Engineer: The target is an adhesin domain-containing protein from Enterobacteriaceae, possibly a single domain of it.

Target sequence: MLSGKHVSQLLGVVTFSLGLLTTPAEAKRYDWSLPENGTLTVNIARGALLIMTRDDGKSQVSLDVQKINIARESTLTTRKIIGEIPSEEPQWSLAGQAATLTLPAPSDIDLQKVKGVTAALILPSTGQYEINGTLSDVYLKGTKNNIRINVVNGKVIAQNAAAGTISIDVMKGSISTEAMKSDLSLKLRSGSLTDKDSTGAMVVDLVNGDLTLNSSAKSINIRQTTGKQTINALVCETFSNDLQTGNGTVRLGMPLVKGHIFSADGEITTIIPAGWQGKIVADGVTGNNIVNRLSEQKPIPVKPPLSDERLELVQGQTGTSEIALSTIGGVFTIQPSEPGSK

Starting minibinder, 93 residues: MRYRLLVRVSLKKGKYVIEARFLDEDGNPALPGSYVRFSKKIKLMDRDKVERIAALLIAMISRWLGKRLEVTKLEYKRKGDTHNLIAYLREVN

Predicted starting complex, target first:
Amino acid sequence: MLSGKHVSQLLGVVTFSLGLLTTPAEAKRYDWSLPENGTLTVNIARGALLIMTRDDGKSQVSLDVQKINIARESTLTTRKIIGEIPSEEPQWSLAGQAATLTLPAPSDIDLQKVKGVTAALILPSTGQYEINGTLSDVYLKGTKNNIRINVVNGKVIAQNAAAGTISIDVMKGSISTEAMKSDLSLKLRSGSLTDKDSTGAMVVDLVNGDLTLNSSAKSINIRQTTGKQTINALVCETFSNDLQTGNGTVRLGMPLVKGHIFSADGEITTIIPAGWQGKIVADGVTGNNIVNRLSEQKPIPVKPPLSDERLELVQGQTGTSEIALSTIGGVFTIQPSEPGSK
Amino acid sequence: MRYRLLVRVSLKKGKYVIEARFLDEDGNPALPGSYVRFSKKIKLMDRDKVERIAALLIAMISRWLGKRLEVTKLEYKRKGDTHNLIAYLREVN
Repeated sequence: MLSGKHVSQLLGVVTFSLGLLTTPAEAKRYDWSLPENGTLTVNIARGALLIMTRDDGKSQVSLDVQKINIARESTLTTRKIIGEIPSEEPQWSLAGQAATLTLPAPSDIDLQKVKGVTAALILPSTGQYEINGTLSDVYLKGTKNNIRINVVNGKVIAQNAAAGTISIDVMKGSISTEAMKSDLSLKLRSGSLTDKDSTGAMVVDLVNGDLTLNSSAKSINIRQTTGKQTINALVCETFSNDLQTGNGTVRLGMPLVKGHIFSADGEITTIIPAGWQGKIVADGVTGNNIVNRLSEQKPIPVKPPLSDERLELVQGQTGTSEIALSTIGGVFTIQPSEPGSK
Repeated sequence: MRYRLLVRVSLKKGKYVIEARFLDEDGNPALPGSYVRFSKKIKLMDRDKVERIAALLIAMISRWLGKRLEVTKLEYKRKGDTHNLIAYLREVN
């Protein structure tokens, strides 16, 4: 097959000048077969990757490469080969049921100076997948598979997963999820993490940054080391939140059966819905840890003269529903929902 | 699996500095962000309060891991205004 590189460059120059022409020769399509229940690891060191699931039952992995920029213009004619794969071709290998797809990558010197690869990847509805990026953005739309995404620096945007388990691990950047029916495991070391309207079980591990959840999950488990939380968990039945330090606002809903909220030194406002029935227990170690806005009841000393304090509240008729709050040096404010709030 | 929780509480300039580390058996951090450090003005600090701090941290860790943790050994030493506690933990059914 004639290399599309030289044809795409000529057409790209003409299209850029005129603005009216598309450059169909820039796009390249690749297909590989994945064994039934196989695994695929995809490496995209630099660029943007869109991931979707096939609807036709076929076992092909389809890659549509829309754009490649892995070398600066001045380095193409003088570039020295230093033991790397300099190809603009994706590299596919298969060992047993485990495949690896490596997208074209710039050298380490050019990694931040060029845009890398822009591509779409269409996966079989079977199989399990891992995506590894360094300076990469990853987009998931309507996937059905178990997918693990690891990105050092970039953003992951995932929408409308219909099934499976989606695990996203970003060191620096952002994670945005929406309308995910899959179970979610979301890890972010630094940046912003946002969910909207997802229903699958949710596990969040954020080290530093802002957490915003408007979640429809019935099960939510959160750990955040520092930063800010805004959490709306209005249909959640089992809720667990740890904010070691920083500020949080947590809105709970009527279906809540079991809640645990911990903070080492943070400030968390917990909003209890009108009509919720159950027991609320709050514990603090350093004094002045608990602000009750549900009633006039005050925390009582646990071990005088030590500063330990405890608040026990009963809301309505008690069943087995309960919320436990505990802190060492933080402040919990427990308050009712306002009229018209979510 | 076995873990250790180290809790150190020391008095500096009228405030107690509270530090905690959650480690695996080899001494590596068992979780990302498993180090806690803050300071507070506290009237009295004794072994019971340090044990209470440790108990709250163990409960939080247990919930995060989804595992029951049992204290198999507890070591506590006080030197002046510095309190050190090591809780040795194992996973149980």

Where does the binder sit?

Analyst: Its first helix and third strand lie against target strands bearing R223, D242 and F262, and loops bearing Q244, D265, V285, D308 and I328. All structures and binding changes here are computed, not measured.

Engineer: Is binder mutation F38V enhancing, neutral or detrimental for affinity?

Analyst: Neutral, by prediction, so F38 stays. On the third strand, valine reaches the same target residues as phenylalanine, A264, D265 and I328, suggesting a smaller hydrophobic side chain suffices.

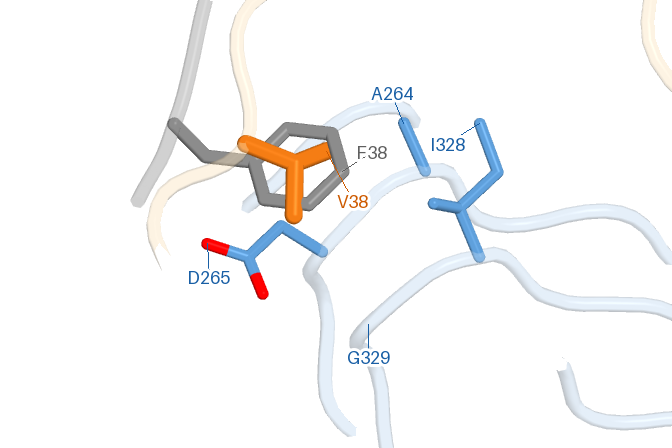
F38V, with the old side chain gray, the new one orange, and target residues A264, D265, I328 and G329 blue. Dashes in these pictures mark polar contacts in a single prediction; the text goes by what most predictions agree on, which may be fewer bonds.

Engineer: Does S34D with F38K do anything to binding?

Analyst: Yes, it greatly weakens predicted binding, and neither is kept. Loop residue 34 loses a glancing contact with target R223, while K38 leaves target A264 and I328 and only brushes D265. Lost hydrophobic packing may be responsible, but this variant cannot separate the mutations.

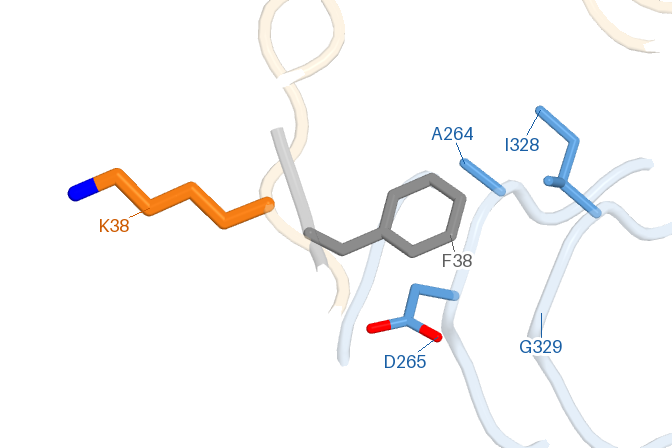
F38K beside target A264, D265, I328 and G329.

Engineer: Could L44S give the binder a tighter hold?

Analyst: No, the modelled hold stays similar, so L44 remains. This loop leucine rests against target P305 and L306, whereas serine makes no lasting contact. That packing appears dispensable.

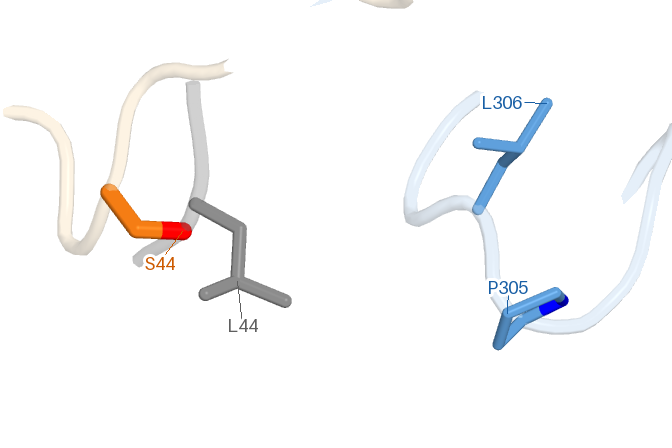
L44S beside target P305 and L306.

Engineer: How would you classify K40R with L56K?

Analyst: As neutral for predicted affinity, and neither carries forward. On the third strand, arginine preserves lysine's salt bridge to target D265. Helix residue 56, previously in light contact, now pairs with target D283 and lies against V285, T327 and I328. Binder R52 loses its own bridge to D283, so gains and losses may cancel.

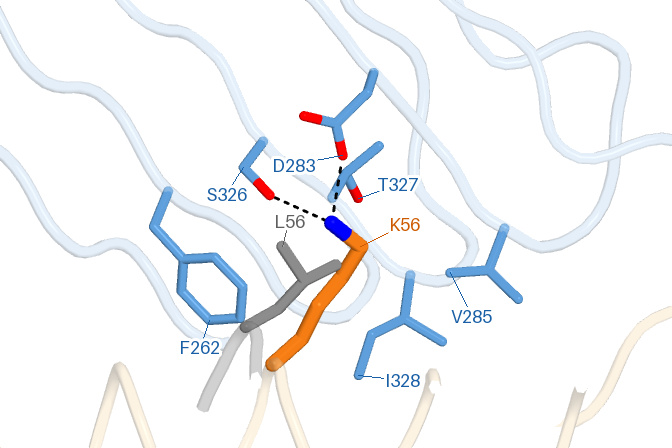
L56K among target F262, D283, V285, S326, T327 and I328.

Engineer: Does S34E affect binding at all?

Analyst: Not really, it is predicted to be neutral. This loop position goes from grazing target R223 to grazing Q244, and probably contributes little either way. The start remains the best design so far.

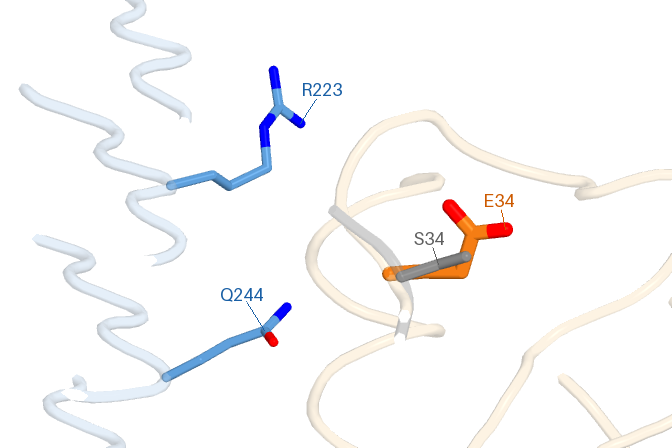
S34E with target R223 and Q244.

Engineer: Could Y35F with K40N tighten the hold?

Analyst: No, a looser hold is predicted, so both third-strand mutations are dropped. Residue 35 loses a faint contact with target Q244. N40 hydrogen-bonds to target D265 and the G329 backbone, but lacks lysine's salt bridge and its packing against T286 and G329. Asparagine may be too short, though Y35F could share the blame.

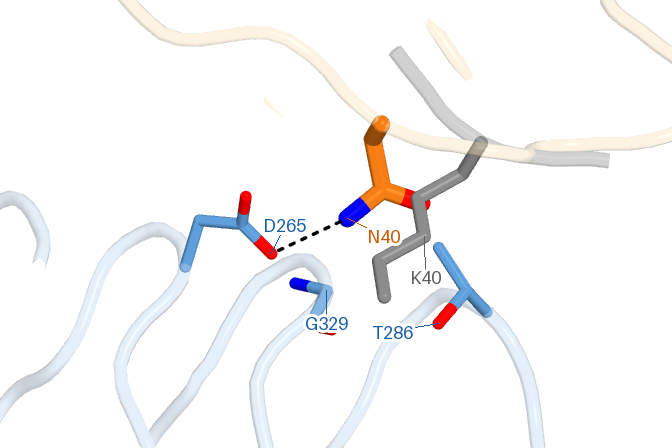
K40N with target D265, T286 and G329.

Engineer: Is M45V enhancing, neutral or detrimental?

Analyst: Enhancing, in the predictions, making this the best design so far. Neither side chain at this loop position steadily touches the target. Elsewhere, binder R63 gains a salt bridge to target D242 and a hydrogen bond to H260, while binder K40 loses its bridge to target D265. These shifts don't clearly explain the gain.

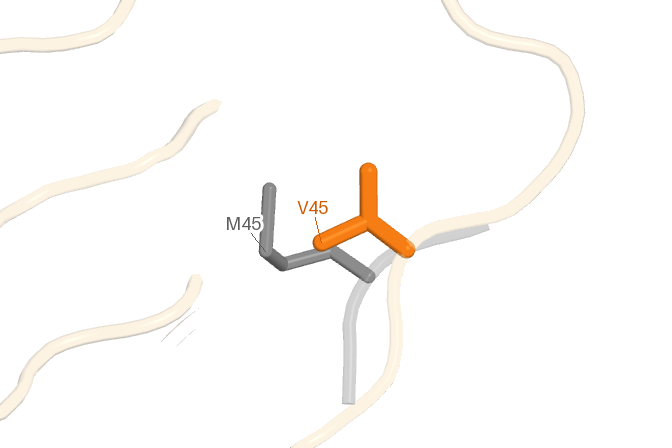
M45V, with no target residue close enough to be drawn.

Engineer: With V45 in place, does W64Y change binding?

Analyst: Not really, computed binding is similar, and W64 stays. This helix tryptophan covers target R223, Q224, T225 and D242, and hydrogen-bonds to D242. Tyrosine keeps only R223, so an aromatic ring against that arginine may be enough.

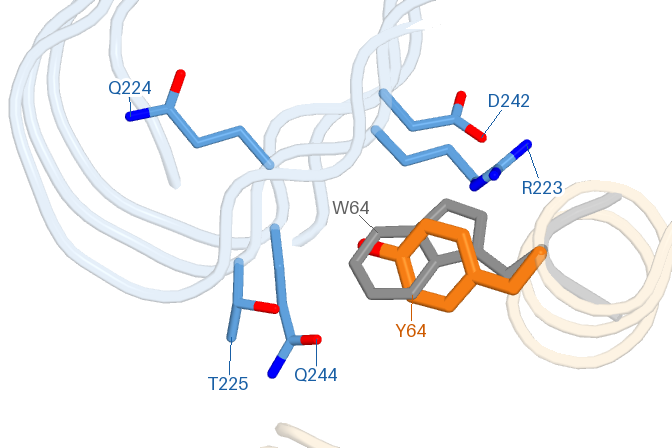
W64Y near target R223, Q224, T225, D242 and Q244.

Engineer: Might K49L with G66N give a firmer grip?

Analyst: Yes, a firmer grip is predicted, and both join M45V in the best design so far. On the helix, leucine gives up lysine's salt bridge to target D308 and hydrogen bond to the V285 backbone, but still rests on V285, plausibly a better nonpolar match. Loop residue 66 has no stable target contact before or after, yet neither mutation can be credited alone.

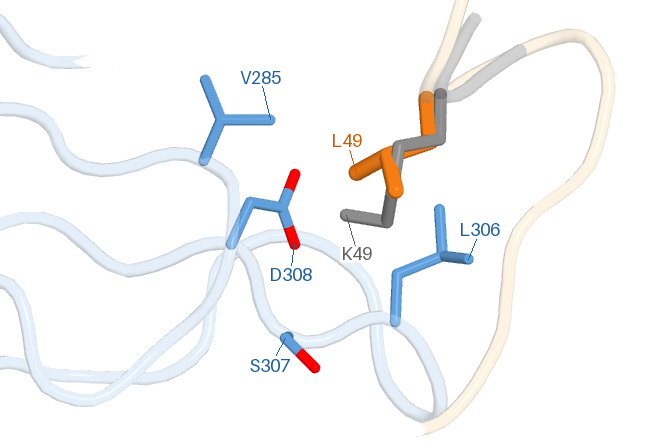
K49L near target V285, L306, S307 and D308.

Engineer: How does F38K classify when it is the only mutation to that design?

Analyst: Strongly detrimental to predicted affinity, so F38 stays. Phenylalanine lies against target A264, D265, I328 and G329, and lysine holds none of them. Since valine is tolerated in the starting design, this patch seems to need a hydrophobic partner despite the nearby aspartate.

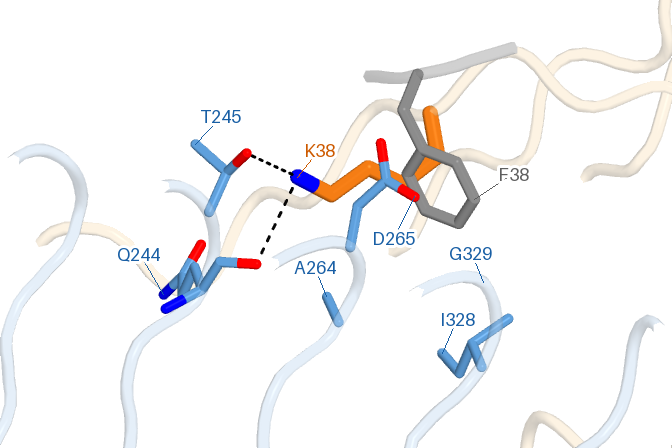
F38K with target Q244, T245, A264, D265, I328 and G329.

Engineer: Does K40R do anything by itself?

Analyst: Not really, it is neutral in the model and isn't kept. Arginine loses contact with target T286 but still lies against G329 and hydrogen-bonds to its backbone. Either long, basic side chain seems to serve.

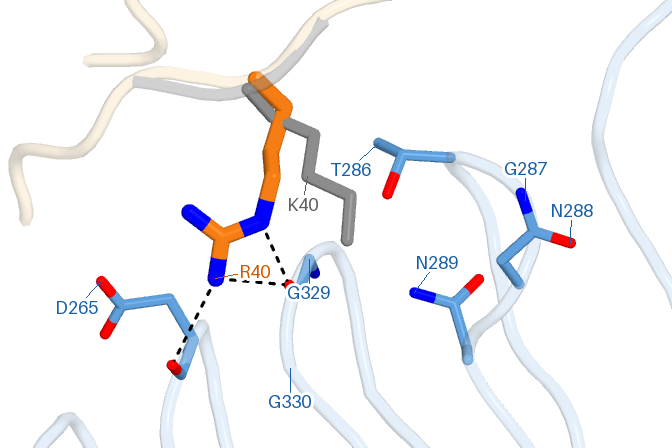
K40R with target residues including D265, T286 and G329.

Engineer: Could I42Q make the hold tighter?

Analyst: No, the expected hold is looser, so I42 remains. Both loop side chains touch target T286, and glutamine adds a hydrogen bond to S307, while binder R63 loses its bond to target H260. The new bond may not repay the cost of stripping water from a polar amide.

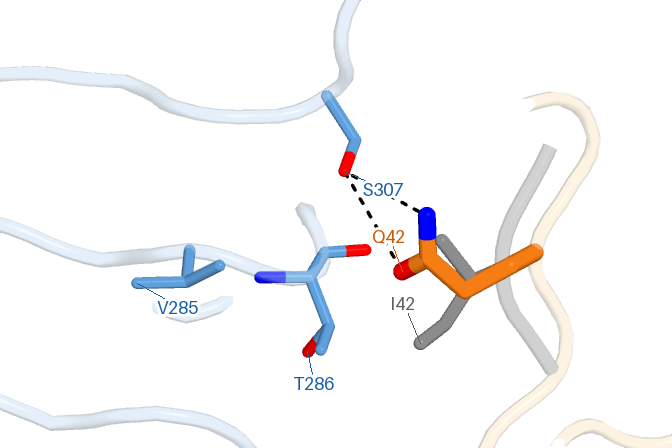
I42Q beside target V285, T286 and S307.

Engineer: Would you call R52V enhancing, neutral or detrimental?

Analyst: Detrimental, with a large predicted loss, so R52 stays. Valine on the helix touches target V285 and P305 but cannot replace arginine's salt bridge to D308. Binder D48 also loses its bridge to target K303. With binder K49 already replaced, losing the remaining partner for D308 may be especially costly.

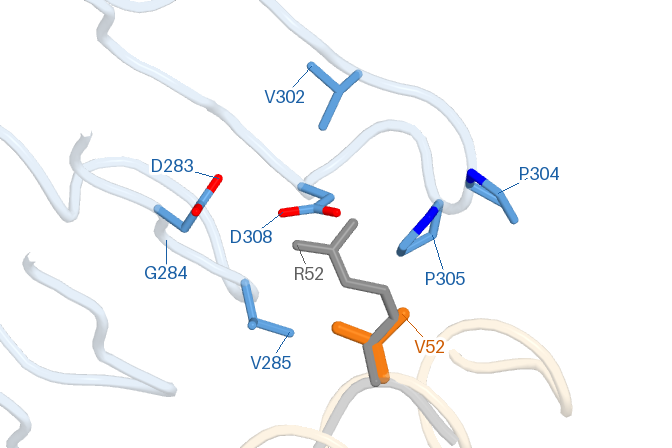
R52V with target residues including D283, V285, P305 and D308.

Engineer: Does P32Q have any effect on binding?

Analyst: Not really, the prediction is about the same, and P32 stays. The loop proline skims target V207 and R223, while glutamine brings a backbone hydrogen bond with R223. Binder W64 loses its contact with target D242, perhaps offsetting that.

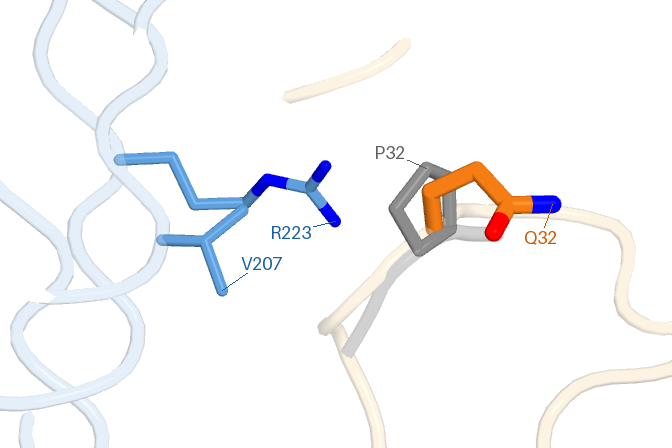
P32Q beside target V207 and R223.

Engineer: Could I61Y give a tighter hold on the target?

Analyst: Yes, a tighter hold is predicted, making this the best design so far. The helix isoleucine has no persistent target contact, whereas tyrosine hydrogen-bonds to target Q244. Binder Y35 and V36 also engage Q244, suggesting that tyrosine's reach and hydroxyl help settle helix and strand around it.

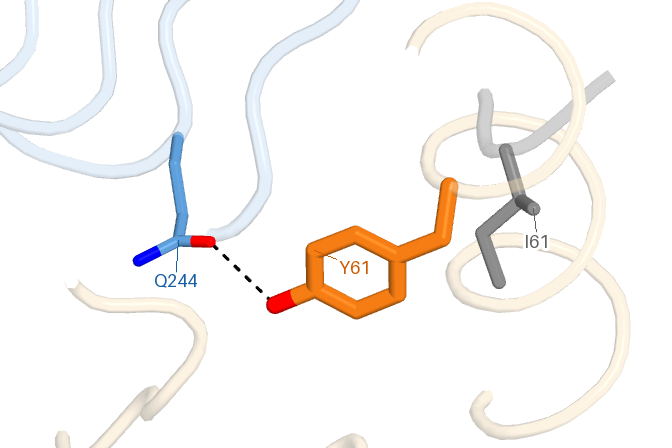
I61Y beside target Q244.

Engineer: Which design is best overall?

Analyst: The one carrying M45V, K49L, I61Y and G66N. It is predicted to bind far better than the start, with a confidently modelled interface.

Its sequence: MRYRLLVRVSLKKGKYVIEARFLDEDGNPALPGSYVRFSKKIKLVDRDLVERIAALLIAMYSRWLNKRLEVTKLEYKRKGDTHNLIAYLREVN

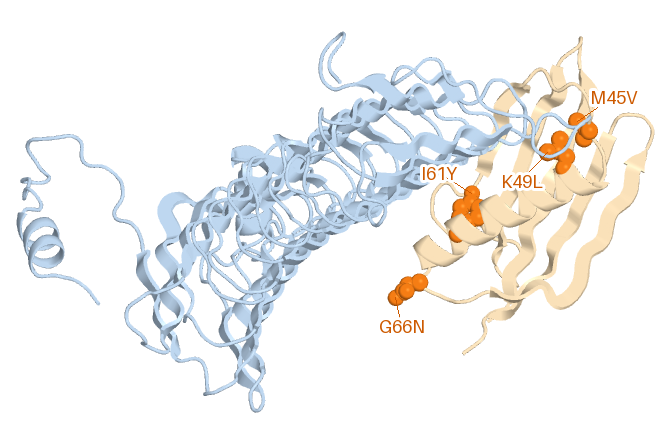
The final complex, with the target pale blue, the binder pale orange, and side chains that differ from the start as orange spheres.

Engineer: What does this target want from a binder?

Analyst: The predictions favor a hydrophobic residue at binder position 38 against target I328 and G329, arginine at 52 facing target D308, isoleucine at 42 against target T286, and tyrosine at 61 reaching target Q244. They also favor V45, for unclear reasons, and L49 with N66 as a pair. Position 40 accepts lysine or arginine, and 64 accepts tryptophan or tyrosine. Binder I53, L56, L57 and M60 cover the nonpolar surface around target F262 and I328, though no variant tests them individually.

Positions 32, 34 and 44 tolerate the single mutations tried. The predictions argue against lysine at 38, valine at 52, glutamine at 42, and Y35F combined with K40N.